Student: The target is discoidin domain-containing receptor 2. Its sequence, which may cover just one domain, is: MRTALSRSLALNTAFSQCIAPLGIENGLIPDKDLTASSSFNDGNVGPQNGRLNQEIKGGAWCPKSQITTESTEWLEVNLHTVHVITGAGTQGRFGNGQGQEYAEAYVLEYWRPKLGKWVRYRGADGQEILTGNANTYLEKKNHLQPPIWASKIRFIPYSSHRRTVCMRVELYGCYWSGK

The starting design is a 68-residue minibinder: MSRPTKEEAEEFLKKAEKLIKESIKEGLLDLKEVIVAFPLLFNFYFSGKKVTEEFYNENLKILLKQIQ

Predicted complex (target, then binder):
Amino acid sequence: MRTALSRSLALNTAFSQCIAPLGIENGLIPDKDLTASSSFNDGNVGPQNGRLNQEIKGGAWCPKSQITTESTEWLEVNLHTVHVITGAGTQGRFGNGQGQEYAEAYVLEYWRPKLGKWVRYRGADGQEILTGNANTYLEKKNHLQPPIWASKIRFIPYSSHRRTVCMRVELYGCYWSGK
Amino acid sequence: MSRPTKEEAEEFLKKAEKLIKESIKEGLLDLKEVIVAFPLLFNFYFSGKKVTEEFYNENLKILLKQIQ
């Protein structure tokens, strides 16, 4: 039993190290599968525009409200099936050189159907807060150890002082054959 | 490209055991998922190193004994 399952997954991951972009940047994940708690303007800076390395309309997702330590704004990625997520990447709003907004930090929450609840990600160092961006244009990629098994991921911007943030995102990982 | 040292292997196993036991204790992973988590942790930790199938299997065997 264990060997057969292990071989099946090994075959799926033997051709990649489970670090491939899952398809936010390139549009494999469609607009309908990117949703948010709110947007300052749904058409211009809605979640569908929060794609890494893209300059679509307003050029990022921007939540309606400024972010504080108590804020619960989120950008949600629906993968539909459980994937193994080994990385997360973020950028701010470049806005063709005119953007000024980025999230200096964020947390992740994930949904896996068999767990039946949203889980706040905690890395190997015991920390929930991930380092985000220091400017609007460079990607910050975080390697997730342990990895996440999830069918949905939420990016939740975090700020120690009240500020406007925007995000563009990508997830890295691979397919998972189980539930 | 260099091969993993004994010290690197021991440190990897210590970190992997801790992460996996904590995940199982919190109900976030079960045993079959551990078999998947190991290669993900192993490949990342030893990225850029010259590893053999024997080295991989030895470390997996040790880890499975430690978490049982």

Where does it sit on the target?

Tutor: It covers a nonpolar surface formed by the target's W149, W176, P146 and V119, along with the target's positively charged R112, K114 and R122. The binder has three helices and meets this site with the first two and the loop between them. All structures here, and all judgments of whether a change helps, harms or maintains binding, are computed rather than measured.

Student: Each variant is compared with the best design so far, the parent sequence. What does L64E, in the binder's third helix, do?

Tutor: It ranks lower. Neither leucine nor glutamate makes steady contact with the target here, so the contacts don't explain the result. The pose does shift, and a charge in place of leucine may disturb the packing of the binder's own helices.

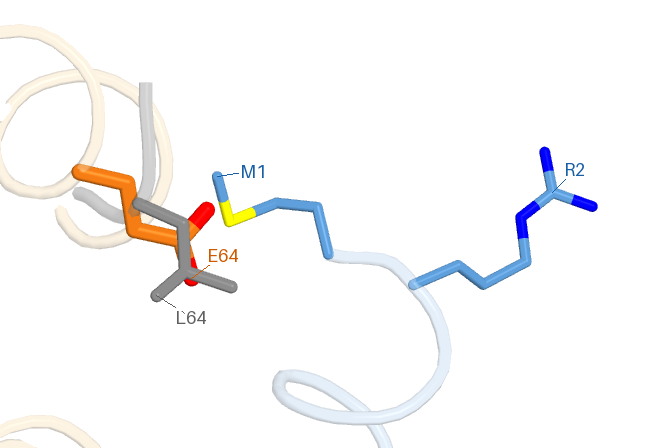
L64E is shown with the old side chain in gray, the new one in orange, and target residues M1 and R2 in blue. These views use one predicted model apiece and draw its polar contacts as dashes; a bond that most other predictions lack is treated as absent in the text.

Student: What about L28V, in the loop?

Tutor: That comes out behind in the prediction. L28 rests against the target's V119, while the valine variant cannot be placed reliably on the target. Valine is also nonpolar, but it is shorter and may not span the gap.

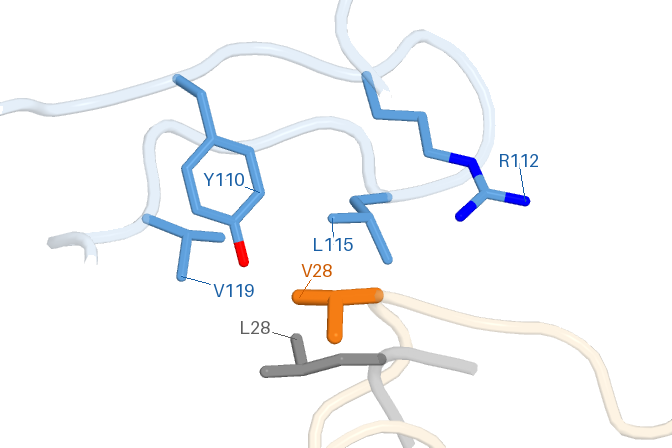
L28V appears with the target's Y110, R112, L115 and V119.

Student: And S23I, in the first helix?

Tutor: It ranks far worse. Serine has no lasting contact with the target, yet isoleucine leaves the binding pose uncertain. A bulky side chain that branches next to the backbone may fit poorly in this space.

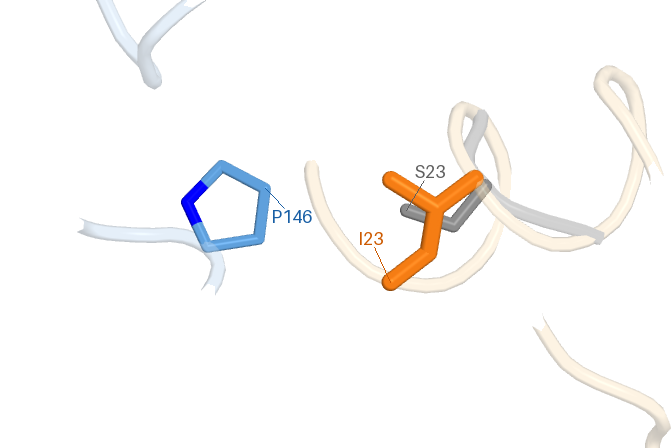
S23I is laid onto the earlier design's pose, beside the target's P146.

Student: How does E26Q, at the end of that helix, fare?

Tutor: It is expected to reduce affinity sharply. E26 forms a salt bridge with the target's R122, and with glutamine no dependable pose emerges. Glutamine has nearly the same shape without the negative charge, which suggests that the charge matters.

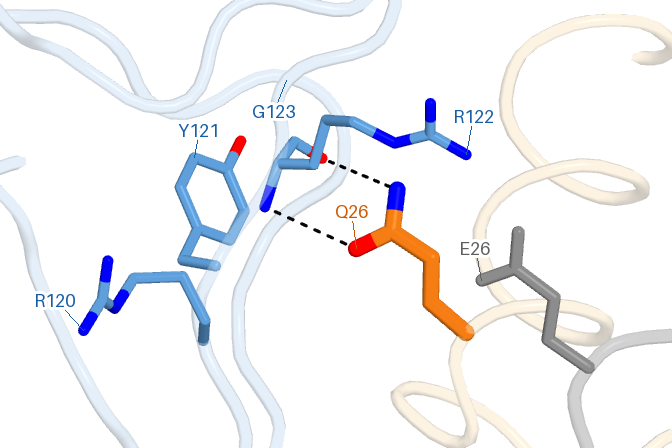
E26Q is drawn with target residues R120, Y121, R122 and G123.

Student: What happens with E26D?

Tutor: It underperforms in silico, though less severely, and its placement is again uncertain. Aspartate keeps the charge but is one carbon shorter, so pairing with the target's R122 probably depends on reach as well.

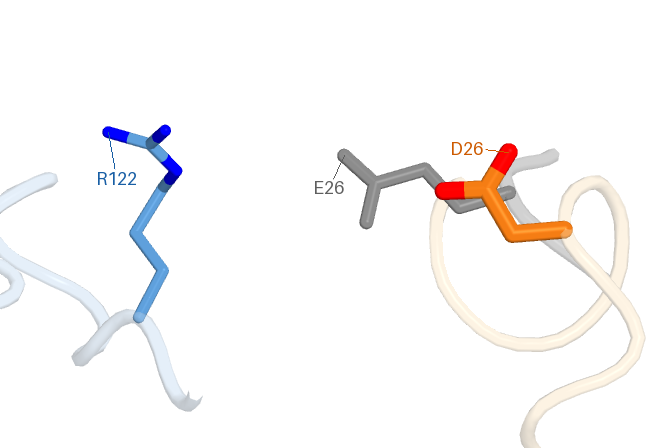
E26D is shown beside the target's R122.

Student: What does S23Q give?

Tutor: This variant comes out ahead in the prediction and becomes the parent sequence. Glutamine lies against the target's P146, a contact serine lacks. Being longer than isoleucine and unbranched near the backbone, it may reach the proline ring without crowding its neighbours.

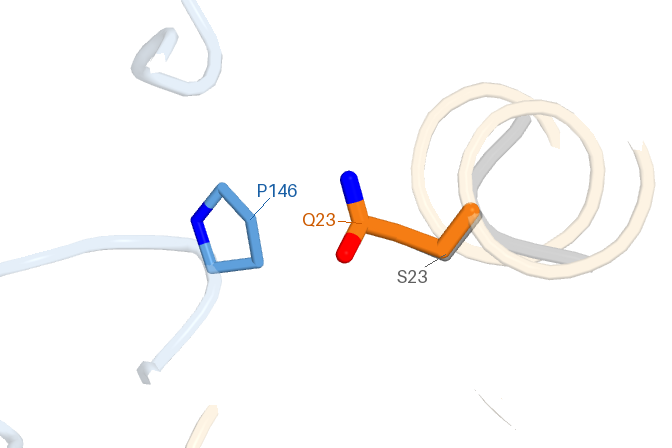
S23Q is shown with the target's P146.

Student: Back in the loop, how does L29I compare?

Tutor: It ranks better and is carried forward with Q23. Both isomers touch the target's W149, but with isoleucine the pose shifts and the binder's E33 also meets that tryptophan. The different branching seems to seat the binder more snugly around the ring.

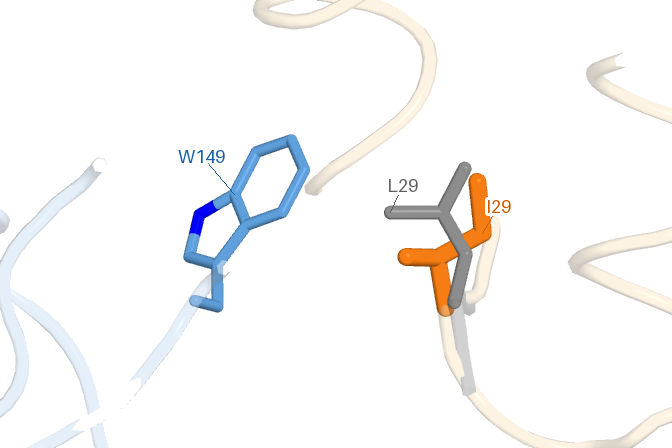
L29I appears next to the target's W149.

Student: And G27S, in the same loop?

Tutor: It falls far behind in the prediction. Glycine only grazes the target's L115, and the serine variant has no well-defined pose. Glycine allows backbone angles that other residues find costly, so the loop may need it in order to turn.

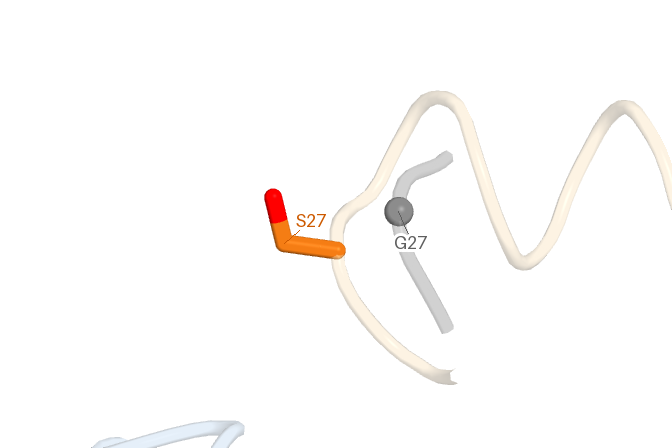
G27S is shown with no target residue near enough to draw.

Student: What is the result of I29V?

Tutor: It ranks much lower. Valine still touches the target's W149, but the binder's L40 loses a contact that it makes with the target's T86 in the parent sequence. With one carbon fewer than isoleucine, valine probably fills the space beside the ring less well.

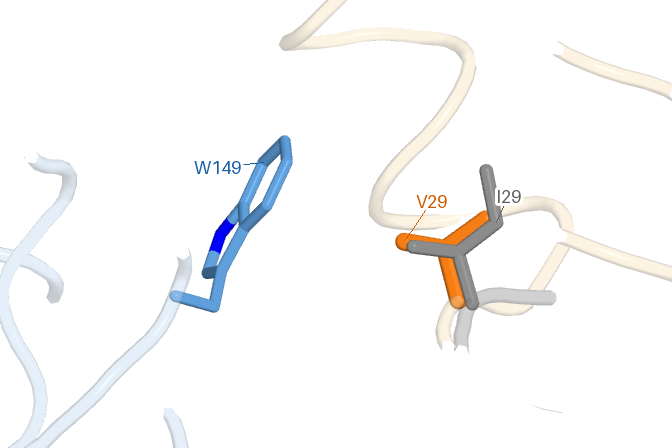
I29V is drawn beside the target's W149.

Student: How about E26S?

Tutor: The replacement is expected to reduce affinity. The salt bridge to the target's R122 disappears, and serine makes no steady contact in its place. Together with glutamine and aspartate, this points to a need for both length and negative charge.

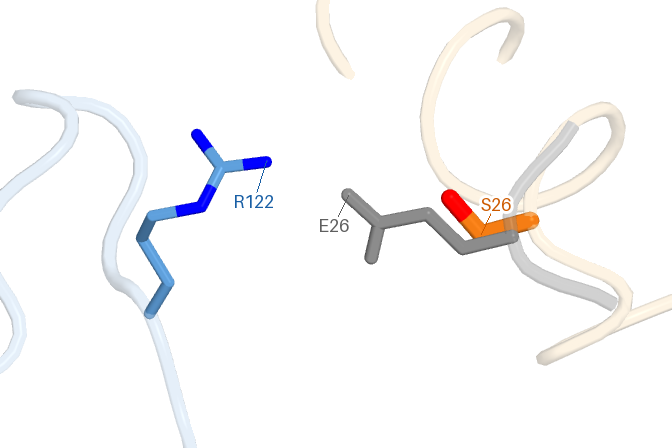
E26S appears with the target's R122.

Student: In the second helix, what does F44M do?

Tutor: It underperforms badly in silico. Phenylalanine lies against the target's H143 and Q145, whereas methionine yields no trustworthy pose. A flexible chain is probably a poor substitute for a flat, rigid ring on that surface.

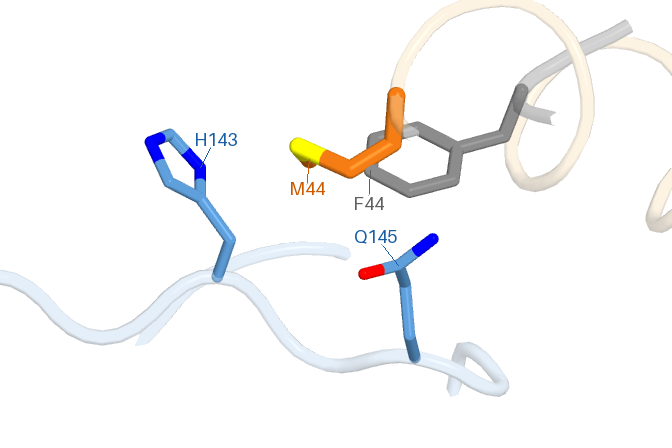
F44M is shown with target residues H143 and Q145.

Student: And V36L, in that same helix?

Tutor: That ranks far worse. Valine touches both W149 and W176 of the target, but leucine keeps only W176. The pose shifts, and although the binder's A37 now meets W149, its E33 loses that ring and its L40 leaves the target's T86. The larger side chain appears to push the helix out of position.

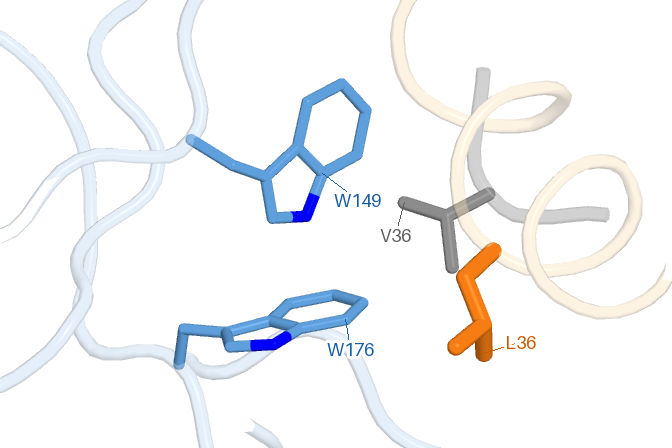
V36L is drawn with the target's W149 and W176.

Student: What about Y56W, in the third helix?

Tutor: It ranks about level with the parent sequence, so tyrosine stays. Unlike tyrosine, tryptophan packs against the target's N12 and hydrogen-bonds to it, and the binder's L40 gains contact with the target's F15. Added contacts evidently need not improve predicted binding.

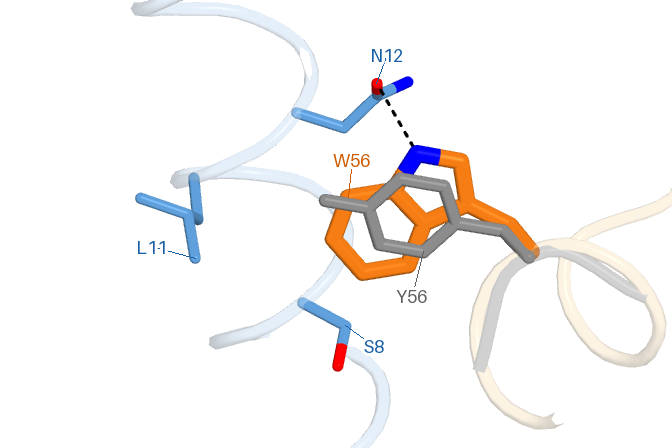
Y56W is shown with the old binder laid onto the new pose, near the target's S8, L11 and N12.

Student: How does V34A, in the second helix, turn out?

Tutor: It outperforms the parent sequence in silico and is kept. Neither residue has a steady target contact, and as the pose shifts the binder's L40 loses the target's T86, so the contacts don't explain the gain. Alanine favors helices more than valine does, which may help. The T86 contact also looks dispensable, so its loss alone may not account for the earlier setbacks.

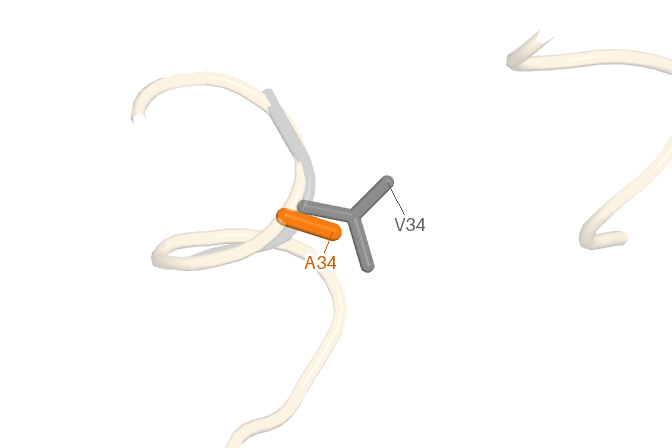
V34A is shown without target residues, as none is close enough.

Student: What does its neighbour's replacement, E33W, do?

Tutor: It is expected to reduce affinity greatly. E33 forms salt bridges with the target's R112 and K114 while nestling against R112, W149 and W176. With tryptophan, the binder has no reliable placement. The large neutral ring cannot form those salt bridges and may also crowd the site.

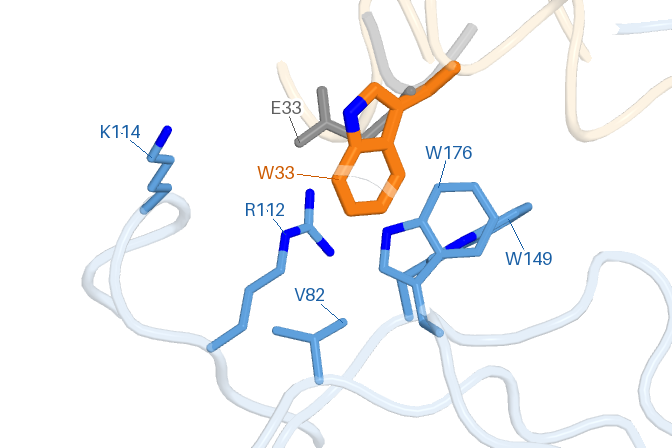
E33W appears among the target's V82, R112, K114, W149 and W176.

Student: And K15F, in the binder's first helix?

Tutor: It ranks higher, and joins Q23, I29 and A34 in the parent sequence. Lysine has no stable partner on the target, whereas phenylalanine settles against the target's A124 as the pose adjusts. The ring plausibly covers a small nonpolar patch that suits a charged side chain less well.

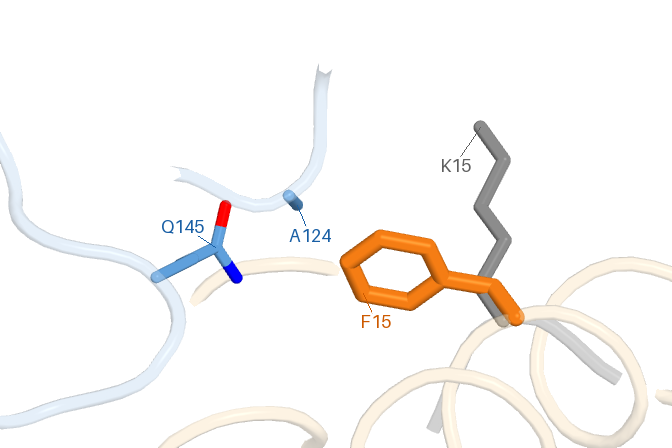
K15F is drawn with target residues A124 and Q145.

Student: What if I29L now restores the original loop residue?

Tutor: The variant comes out behind in the prediction, so isoleucine stays. Leucine still touches the target's W149, but the pose moves: the binder's F15 gains the target's Q145, while E33 stops packing against the target's R112. As before, isoleucine seems to help position E33.

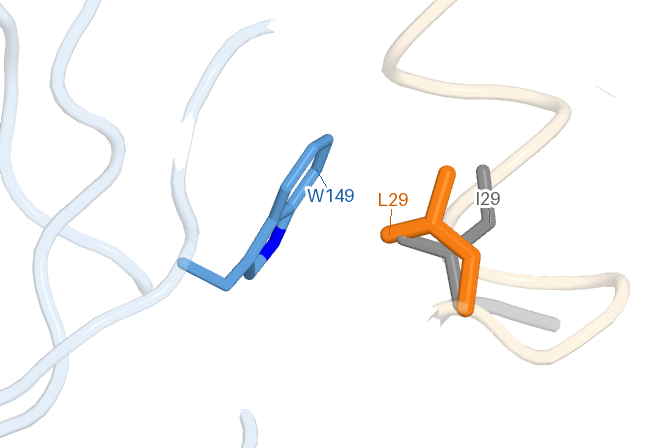
I29L is shown beside the target's W149.

Student: How does E33A fare?

Tutor: It ranks far lower. Alanine keeps contact with the target's W149 but gives up W176 and the salt bridges to R112 and K114. In the shifted pose, the binder's D30 also loses its bridge to K114, and a new backbone hydrogen bond from the binder's L28 to R112 does not compensate. Since both a large and a small neutral residue do poorly, glutamate's charge is probably central.

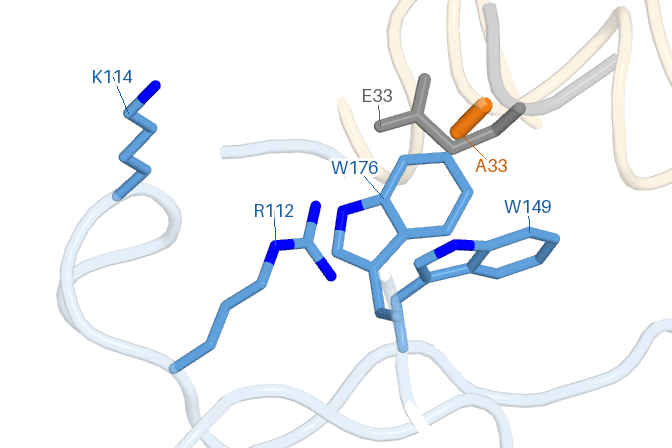
E33A appears with the target's R112, K114, W149 and W176.

Student: Which design is best overall?

Tutor: The one carrying K15F, S23Q, L29I and V34A. It ranks far better than the start, and its interface is predicted with confidence. Its sequence is: MSRPTKEEAEEFLKFAEKLIKEQIKEGLIDLKEAIVAFPLLFNFYFSGKKVTEEFYNENLKILLKQIQ

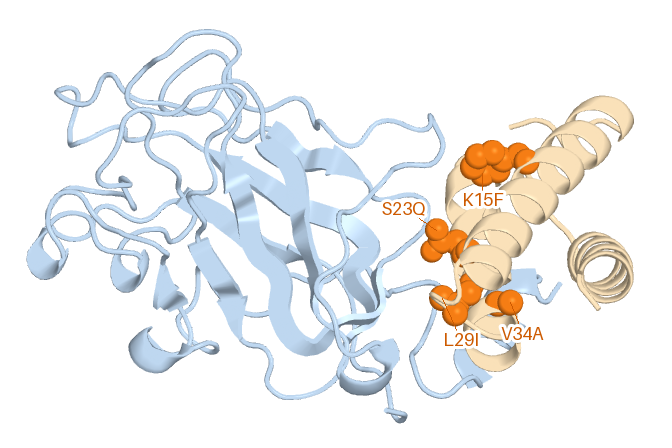
The whole final complex shows the target in pale blue and the binder in pale orange, with side chains that differ from the start as orange spheres.

Student: So what does this target want from a binder?

Tutor: The predictions favor closely fitted nonpolar packing bordered by acidic residues. The binder's I29 and V36 sit on the target's W149, with V36 also on W176. Glutamate at binder position 33 touches both rings and pairs with the target's R112 and K114, while glutamate at 26 reaches the target's R122.

Around that centre, they favor phenylalanine at 15 for the target's A124, glutamine at 23 for its P146, leucine at 28 for its V119, and an aromatic ring at 44 for its H143 and Q145. Glycine at 27 and alanine at 34 are preferred too, perhaps for the binder's own shape. The binder's L19, D30, K32, L40, L41 and E53 also contact the target in the final model, but no variant tests them.

The predictions argue against neutralizing E26 or E33, shortening the side chains at 26, 28 or 29, enlarging V36, or putting isoleucine at 23 or glutamate at 64. Near the target's tryptophans, they favor matching length and branching closely, since leucine, isoleucine and valine are not interchangeable there.